Designing an antibody against a helical face of a death domain

How does an antibody grip a surface where glutamates lie among isoleucines, leucines and methionines? Covering nonpolar side chains is generally favorable, but covering a carboxylate strips away its water, a cost that polar partners must repay. This mostly helical site, on a death domain-containing protein from Muraenolepis orangiensis, poses both demands at once.

The target sequence is: MPNKFNVRRGQDLSEIQLLQVAETLGQEWEQAAIYLKLSITDLDNIKAERQASVSMQKLKMLVLWKKQRPPGEATAQHLLSSLEDLKDLSCEARQILEEMMKE

The starting antibody Fv is: VH: QVQLVQSGAEVKKPGESVKVSCKASGYTFTVGFLHWVRQAPGQGLEWMGWIIPQSGRTQYNEKFKGRVTITADKSTSTAYMELSSLRSEDTAVYYCARYFGDGSYWGQGTTVTVSS VL: DIQMTQSPSSLSASVGDRVTITCKASQNIDKLLAWYQQKPGKAPKLLISSASDLQSGVPSRFSGSGSGTDFTLTISSLQPEDFATYFCQQLLDAPWTFGQGTKVEIK

Here is the predicted structure of the unmutated complex.
Amino acid sequence: MPNKFNVRRGQDLSEIQLLQVAETLGQEWEQAAIYLKLSITDLDNIKAERQASVSMQKLKMLVLWKKQRPPGEATAQHLLSSLEDLKDLSCEARQILEEMMKE
Amino acid sequence: QVQLVQSGAEVKKPGESVKVSCKASGYTFTVGFLHWVRQAPGQGLEWMGWIIPQSGRTQYNEKFKGRVTITADKSTSTAYMELSSLRSEDTAVYYCARYFGDGSYWGQGTTVTVSS
Amino acid sequence: DIQMTQSPSSLSASVGDRVTITCKASQNIDKLLAWYQQKPGKAPKLLISSASDLQSGVPSRFSGSGSGTDFTLTISSLQPEDFATYFCQQLLDAPWTFGQGTKVEIK
């Protein structure tokens, strides 16, 4: 099974991809954490650790979501599906995830 | 395939402004981020800011805050970077770049020379 | 701001030599680091993403390693076409800063 070292696009999101998604999230990112099944304690810890950077808080939230999932179950499709009921999800976040799903 | 084509070289005097264009093709222009990076002669690379073309939302390097404006025209798939109140130390090659996934794709660069 | 410190600033080496370039971040950036090659008069070319992930079309003599604050780009057997300047860039938080660069000269 040929799997190139550097090609993970149809698989679990890399931390760089998670950062790109995180930068597209707006004020809804705390609600997103709830839809991603993170606890209030997790969210409080993330905020306490990264008080000076909301961008870092968003990234840490997505990284934690990825770490809680089995390998192969943290793809762009999985993330978008987990957020399907979040009505306030930014247009940019939806679009970047949809583009990451191509191929 | 992703292609970023920038406007031609510019010669400016201190105090003037410059506006560099970056026309994108080969991908959905409105998705993701487009960055501007500059390089003074013989020097390293310096990140200036990014734009999300879909919304027009930007983030700037604080070093350039107040002097740099990044915009995007979705209808022409073209991004712009305008730098005002030019100084001689703004002489540089200015690049646009798309960062998407694990890749980055760069324009050819635009030389801006600021001299009296 | 996250500072990226590269060393050395320049080096001279012969074809076939092993070349090692280091990059140190002022804080933990996990693996969110890219390496670029830039030849005179051209835009930077991405070689390595996520600290160690070699880009398609980049020769296997290039490799990257590291995590946290200390990162290394290695060219296992230097070739004439590897004459260039190499930059690291952190991709954790804005401003997305670059190292000052390492100029590699071929003797």
């Amino acid at each position: 099974m040929p799997n190139k070292f550097n090609v993970r696009r149809g698989q679990d999101l890399s931390e760089i991809q998670l950062l790109q998604v995180a930068e597209t999230l707006g004020q809804e990112w705390e609600q997103a954490a709830i839809y991603l099944k993170l606890s209030i304690t997790d969210l409080d810890n993330i905020k306490a650790e990264r008080q000076a950077s909301v961008s870092m808080q968003k990234l840490k939230m997505l990284v934690l979501w990825k770490k809680q999932r089995p390998p192969g179950e943290a793809t762009a499709q999985h993330l978008l599906s987990s957020l399907e009921d979040l009505k306030d999800l930014s247009c940019e976040a939806r679009q970047i995830l949809e583009e990451m799903m191509k191929e | 395939q992703v292609q970023l084509v920038q406007s031609g070289a510019e010669v400016k005097k201190p105090g003037e402004s410059v506006k560099v264009s970056c026309k994108a093709s080969g991908y959905t222009f409105t998705v993701g981020f487009l960055h501007w990076v500059r390089q003074a002669p013989g020097q390293g690379l310096e990140w200036m800011g990014w734009i999300i073309p879909q919304s027009g939302r930007t983030q700037y390097n604080e070093k350039f805050k107040g002097r740099v404006t990044i915009t995007a025209d979705k209808s022409t798939s073209t991004a712009y970077m305008e730098l005002s109140s030019l100084r001689s130390e703004d002489t540089a090659v200015y690049y646009c770049a798309r960062y998407f996934g694990d890749g980055s794709y760069w324009g050819q660069g635009t030389t801006v020379t600021v001299s009296s | 701001d996250i500072q990226m410190t590269q060393s050395p600033s320049s080096l001279s080496a012969s074809v076939g030599d092993r070349v090692t370039i280091t990059c140190k971040a002022s804080q933990n950036i996990d693996k969110l680091l890219a390496w670029y090659q830039q030849k005179p008069g051209k835009a930077p070319k991405l070689l390595i993403s996520s600290a160690s992930d070699l880009q398609s079309g980049v020769p296997s003599r290039f490799s990257g390693s590291g995590s946290g604050t200390d990162f290394t780009l290695t060219i296992s057997s230097l070739q004439p076409e590897d004459f260039a300047t190499y930059f690291c860039q952190q991709l954790l938080d804005a401003p997305w800063t670059f190292g000052q660069g390492t100029k590699v000269e071929i003797k």

Nothing here has been tested at the bench, and all structures and effects on binding are computed. Numbering runs sequentially along each chain, without an antibody scheme. Antibody residues are marked heavy or light, and each candidate is compared with the baseline, the best design so far.

What happens when heavy S55K puts a lysine in CDR-H2? The candidate is a far better predicted binder and becomes the baseline. The serine hydrogen-bonds to target E92, whereas the lysine gives up that bond and lies against target C91 and E92. Its longer reach and positive charge plausibly suit this acidic neighborhood, although no salt bridge appears.

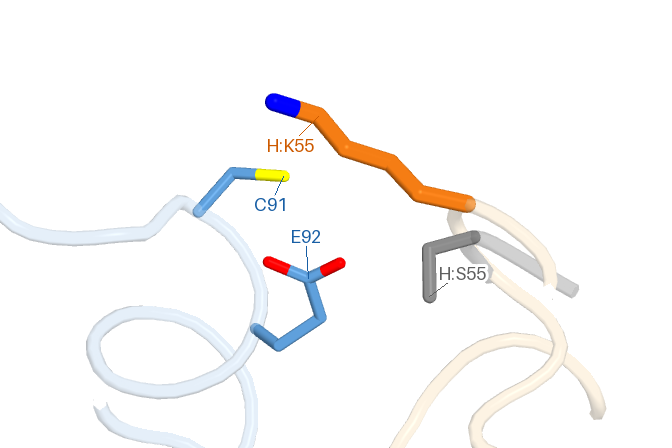
Heavy S55K beside target C91 and E92, with the old side chain gray, the new one orange and target residues blue. Throughout, dashed lines are the polar contacts of just the one model drawn; some don't hold up in repeat predictions, and the text doesn't count them.

How does the site respond to heavy F100Y with light L92W? This is a far poorer predicted binder, and the baseline stands. Heavy F100 in CDR-H3 rests on target I96, E99 and M100, while light L92 in CDR-L3 meets target M56. After the swaps, the antibody cannot be placed reliably. A buried hydroxyl or an oversized indole might be responsible, but we cannot tell which.

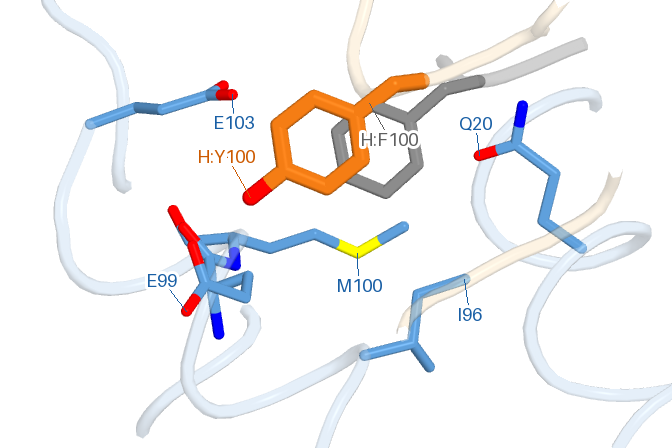
Heavy F100Y with target Q20, I96, E99, M100 and E103.

What does removing a charge with light D30N do? The result is about as good a predicted binder as the baseline, so the swap is not kept. The CDR-L1 aspartate sits near the like charge of target E15, and the neutral asparagine only grazes that residue. Any repulsion here seems to cost little.

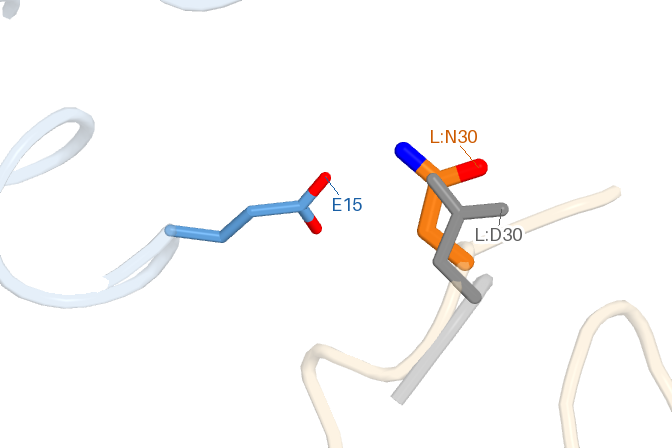
Light D30N beside target E15.

What if heavy K55S is paired with light L32V? The pair makes a far poorer predicted binder and is dropped. The serine regains its hydrogen bond to target E92 but loses the lysine's packing against C91 and E92. In CDR-L1, light L32 lies against target E15 and I16, while the shorter valine merely brushes these and target L19 and L59. Undoing the earlier gain at heavy 55 probably explains much of the loss, leaving the valine's share uncertain.

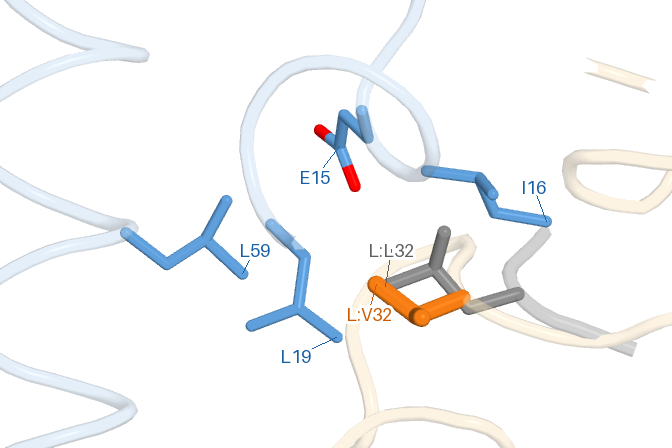
Light L32V with target E15, I16, L19 and L59.

How do heavy Q54H and light L32I fare together? They give a poorer predicted binder, and neither is kept. Heavy Q54 in CDR-H2 touches target E92 and Q95 and hydrogen-bonds to Q95. Histidine retains only the packing on Q95, and neighboring heavy K55 loses its contact with E92. The light-chain isoleucine keeps target E15 but trades I16 for L59. Either the missing hydrogen bond or the altered packing could account for the decline.

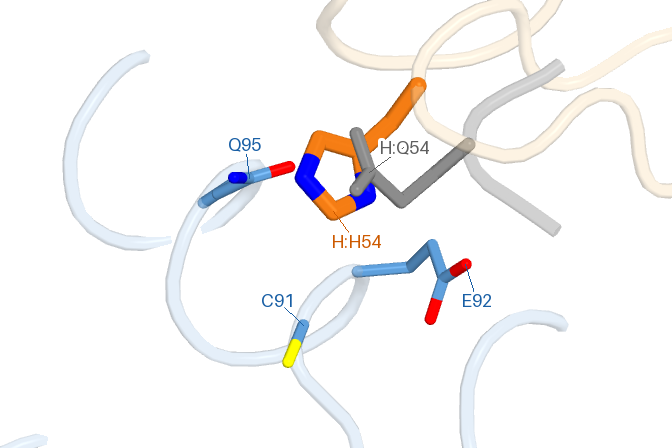
Heavy Q54H with target C91, E92 and Q95.

What comes of putting serines into CDR-H3 with heavy F100S/G101S? The candidate is a far poorer predicted binder, so the baseline holds. Heavy F100 covers target I96, E99 and M100, and the backbone of heavy G101 hydrogen-bonds to target Q20. With the serines, no dependable binding arrangement emerges. Serine offers little to a nonpolar patch, and replacing glycine may restrict the loop's shape, but these effects are not separated here.

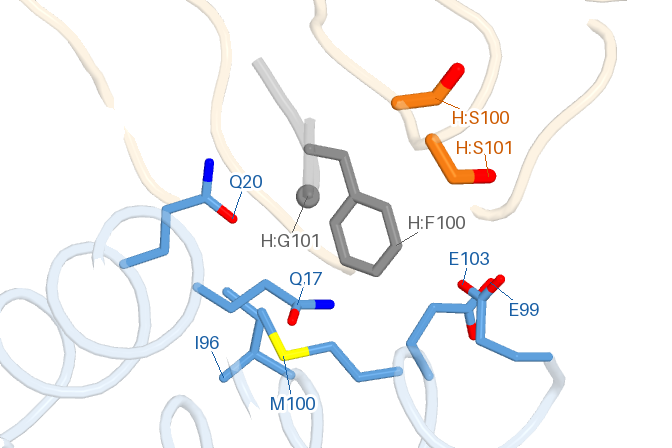
Heavy F100S/G101S laid onto the earlier design's pose, with target Q17, Q20, I96, E99, M100 and E103.

What should we expect from heavy I52L/Y99W? This is a better predicted binder, and both swaps enter the baseline. In CDR-H2, isoleucine meets target T24 and E92, while leucine meets only E92. At heavy 99, tyrosine and tryptophan alike just skim target Q20. Elsewhere, heavy K55 loses contact with target E92, and light W96 with target L19. The contacts do not explain this gain.

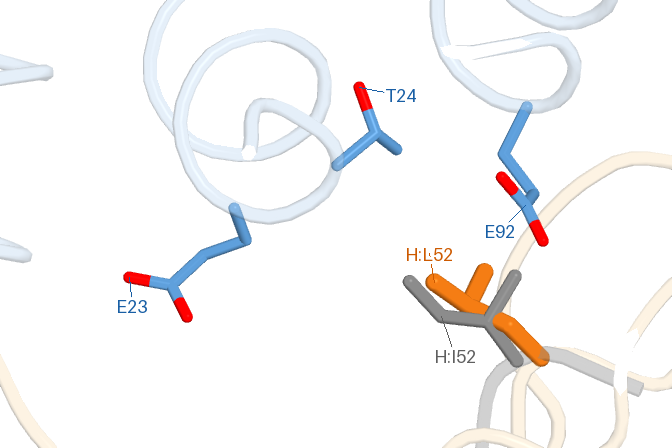
Heavy I52L with target E23, T24 and E92.

Where does light S56L/L91R take the design? It yields a far poorer predicted binder and is set aside. Light 56 in CDR-L2 has no lasting contact with the target as either residue. At light 91 in CDR-L3, both leucine and arginine lie against target I16. Pressing a charged group toward that nonpolar side chain may be costly, though the swap is not tried alone. A new salt bridge between heavy R57 and target E92 does not rescue the candidate.

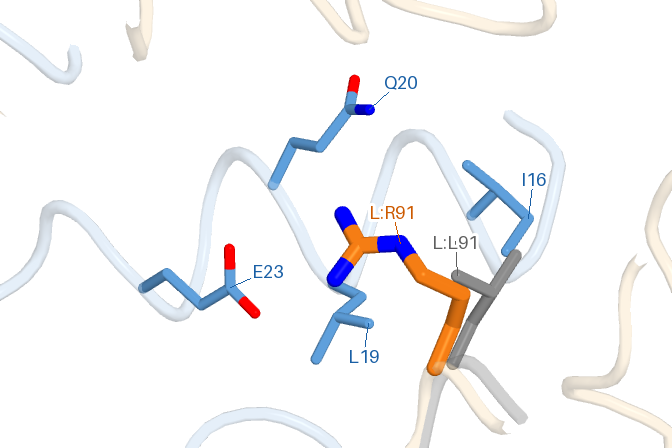
Light L91R with target I16, L19, Q20 and E23.

What about heavy K55G together with light L32F? A poorer predicted binder results, and the baseline is unchanged. Glycine replaces the lysine's contact with target C91 by a backbone hydrogen bond to E92. The phenylalanine keeps target E15 and reaches L19 and L59, but leaves I16. As with serine, a hydrogen bond from heavy 55 may be no substitute for the lysine side chain, and losing I16 could also matter.

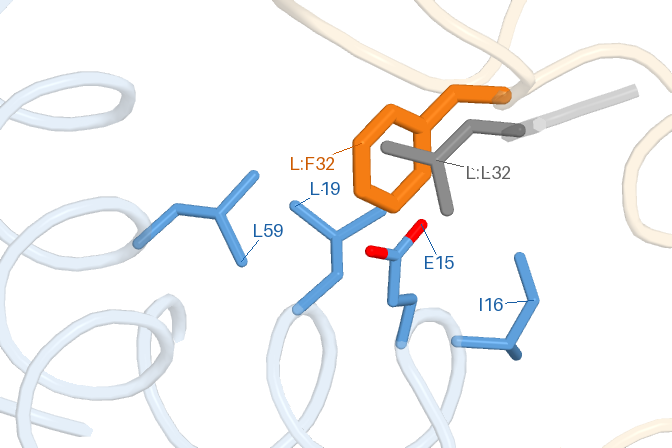
Light L32F with target E15, I16, L19 and L59.

What follows from changing rings with heavy F100W and light W96H? The candidate is a better predicted binder and takes over as the baseline. Heavy W100 keeps the phenylalanine's contacts with target I96, E99, M100 and E103, and adds a hydrogen bond to E103. In CDR-L3, light H96 hydrogen-bonds to target E23, where the tryptophan only packed. Heavy W50 also gains a bond to E23, and light L32 reaches target L19 and L59, while heavy F33 leaves target Q20. The likely benefit is that glutamates receive polar partners while nonpolar surface stays covered, although neither swap can claim it alone.

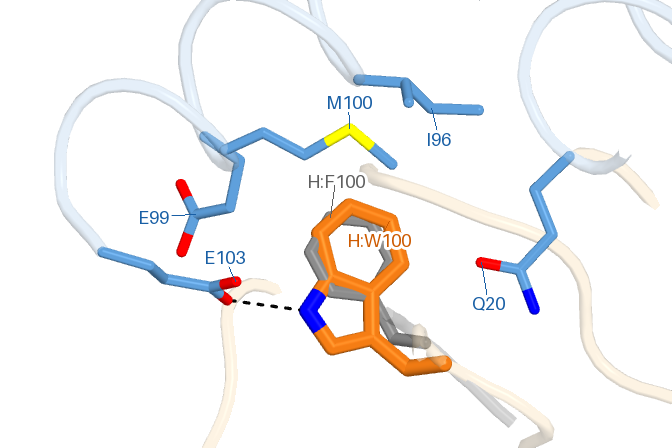
Heavy F100W with target Q20, I96, E99, M100 and E103.

How does heavy L52S/G101A compare? It is a far poorer predicted binder and goes no further. Serine exchanges the leucine's packing on target T24 and E92 for a hydrogen bond to E92. Alanine touches target Q17 but lacks the glycine's backbone bond to Q20. Heavy W50 loses its bond to target E23, heavy R57 shifts a bond from the backbone of target T24 to that of E23, and light L92 leaves target S55. Both candidates that replace heavy G101 fare badly, suggesting little room for a side chain there, but each carries another swap.

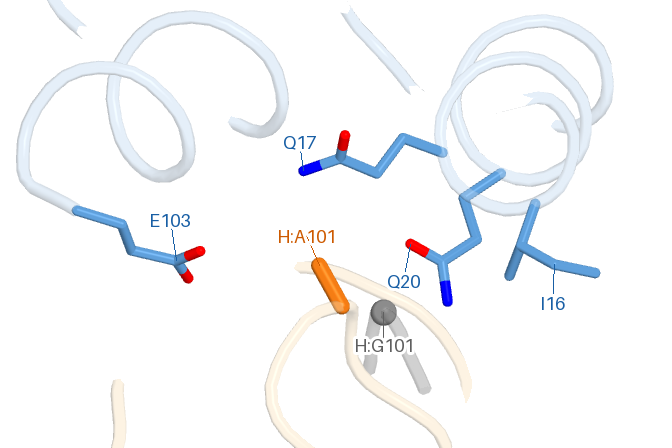
Heavy G101A with target I16, Q17, Q20 and E103.

What is the effect of heavy F33I/G103R? We get a better predicted binder, and both swaps are carried forward. In CDR-H1, phenylalanine rests on target E23 and T24, and isoleucine on E23 alone. Heavy 103 makes no persistent target contact before or after. Heavy Q54 now packs against target C91 and E92, and heavy K55 gains a backbone hydrogen bond to E92. Against this, heavy W50 loses its bond to target E23, light L32 leaves target L59, and light L92 leaves target S55. Closer seating of CDR-H2, or added positive charge facing an acidic target, might underlie the gain.

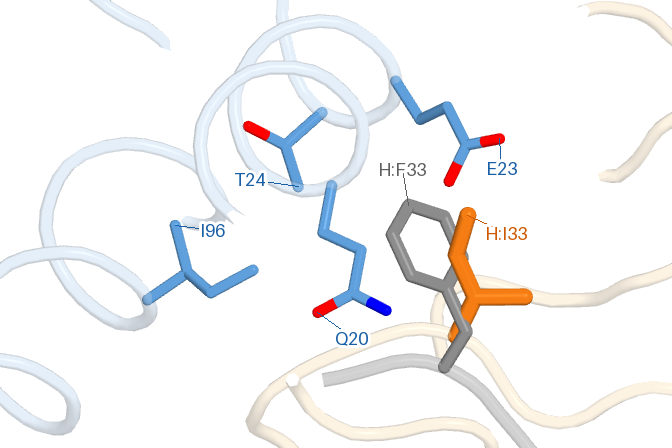
Heavy F33I with target Q20, E23, T24 and I96.

What does light L32D/H96F bring? The outcome is a far poorer predicted binder, and the baseline stays. Light L32 lies against target E15, I16 and L19, while light H96 by now only grazes target E23. The candidate has no trustworthy placement on the target. An aspartate would face both a like charge and nonpolar neighbors, a plausible cause, though removing the polar histidine may contribute.

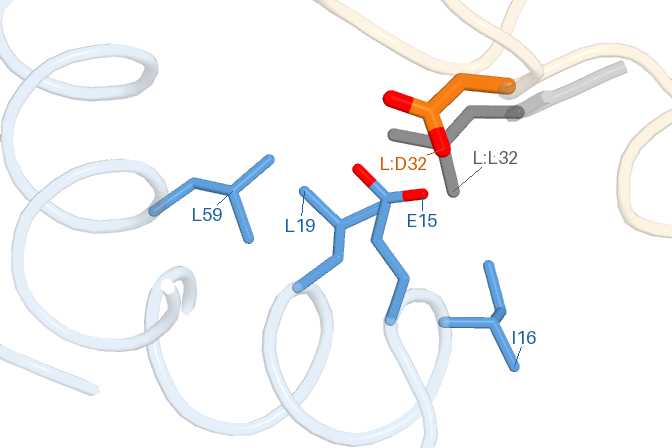
Light L32D laid onto the earlier design's pose, with target E15, I16, L19 and L59.

What happens when heavy W99N shrinks a CDR-H3 side chain? The candidate is neither a clearly better nor a clearly poorer predicted binder, so tryptophan remains. Heavy W99 makes a backbone hydrogen bond to target Q20, which asparagine scarcely reaches. Light D30 gains a salt bridge with target K60, light D93 moves from target M56 to hydrogen-bond with target S55, and light L91 leaves target I16. These changes may offset one another, and the large ring appears dispensable.

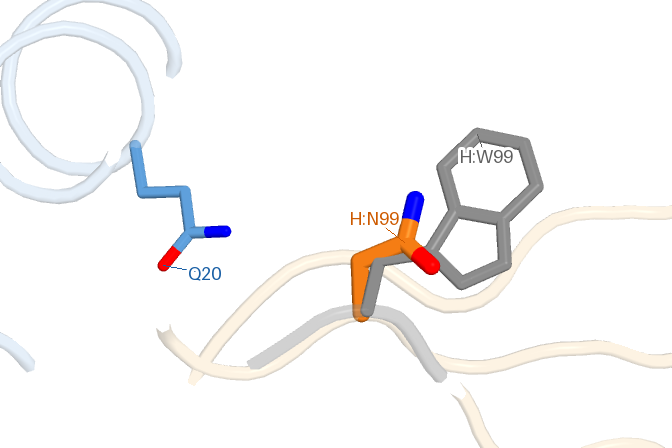
Heavy W99N beside target Q20.

What does moving a branch point with light L92I do? It gives a comparable predicted binder, and leucine is retained. Both side chains meet target M56, and isoleucine also reaches L59. The position seems to accept either aliphatic shape, with no evident reward for the added contact.

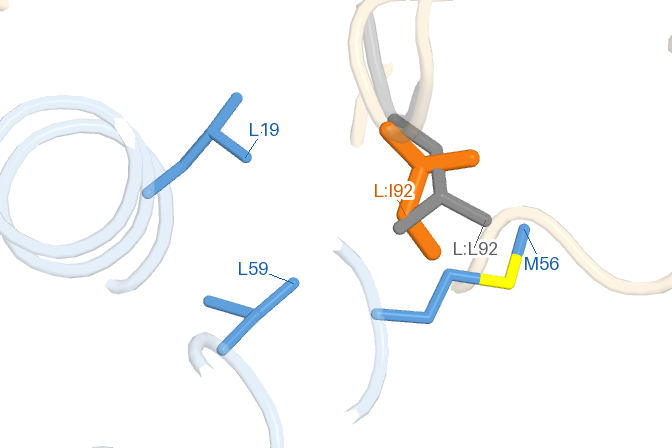
Light L92I with target L19, M56 and L59.

How does the design take heavy G32V/Q54I? It becomes a far poorer predicted binder, and the swaps are discarded. Heavy G32 in CDR-H1 lightly touches target I96, while heavy Q54 lies along target C91, E92 and Q95 and hydrogen-bonds to Q95. The altered antibody finds no reliable position. Valine may crowd its loop, and isoleucine cannot make the glutamine's side-chain bond, so either could be at fault.

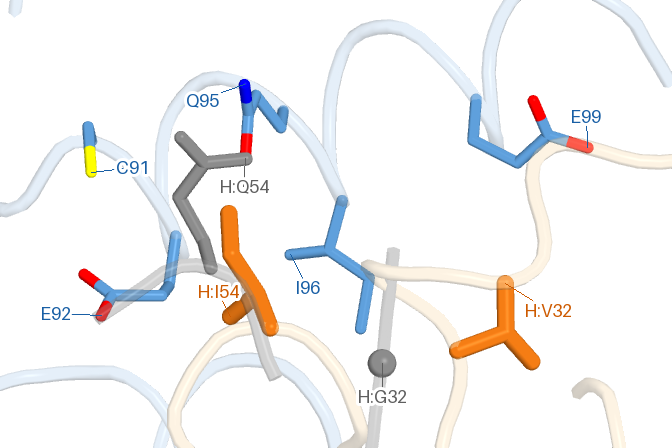
Heavy G32V/Q54I with target C91, E92, Q95, I96 and E99.

The best design overall carries heavy F33I/I52L/S55K/Y99W/F100W/G103R and light W96H. It is a far better predicted binder than the start, and its interface is modelled with confidence.

Its sequence is: VH: QVQLVQSGAEVKKPGESVKVSCKASGYTFTVGILHWVRQAPGQGLEWMGWILPQKGRTQYNEKFKGRVTITADKSTSTAYMELSSLRSEDTAVYYCARWWGDRSYWGQGTTVTVSS VL: DIQMTQSPSSLSASVGDRVTITCKASQNIDKLLAWYQQKPGKAPKLLISSASDLQSGVPSRFSGSGSGTDFTLTISSLQPEDFATYFCQQLLDAPHTFGQGTKVEIK

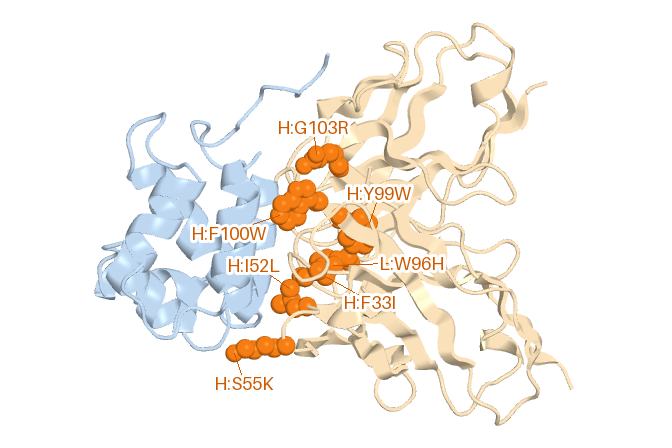
The whole final complex, with the target pale blue, the binder pale orange and side chains that differ from the start as orange spheres.

What, then, does this target want from a binder? The predictions most clearly favor lysine over serine at heavy 55, beside target C91 and E92, the only gain traced to a single swap. With less certainty, they favor a large aromatic at heavy 100 over target I96 and M100, especially a tryptophan that can also bond to E103. They also favor glutamine at heavy 54 to bond with target Q95, an aliphatic residue at heavy 52, and glycine at heavy 101, whose backbone meets target Q20. Heavy V31 and I33 add packing in the final model, and heavy R57 bonds to the target's backbone from E23 to L25.

On the light chain, the predictions favor leucines at 32 and 91 against target I16, and leucine or isoleucine at 92 against target M56. They argue against charged side chains beside I16, a small polar residue at heavy 100, and filling in the glycines at heavy 32 and 101, though each warning comes from paired swaps. Overall, they favor keeping the nonpolar patches covered while offering the surrounding glutamates hydrogen-bond donors or nearby positive charge.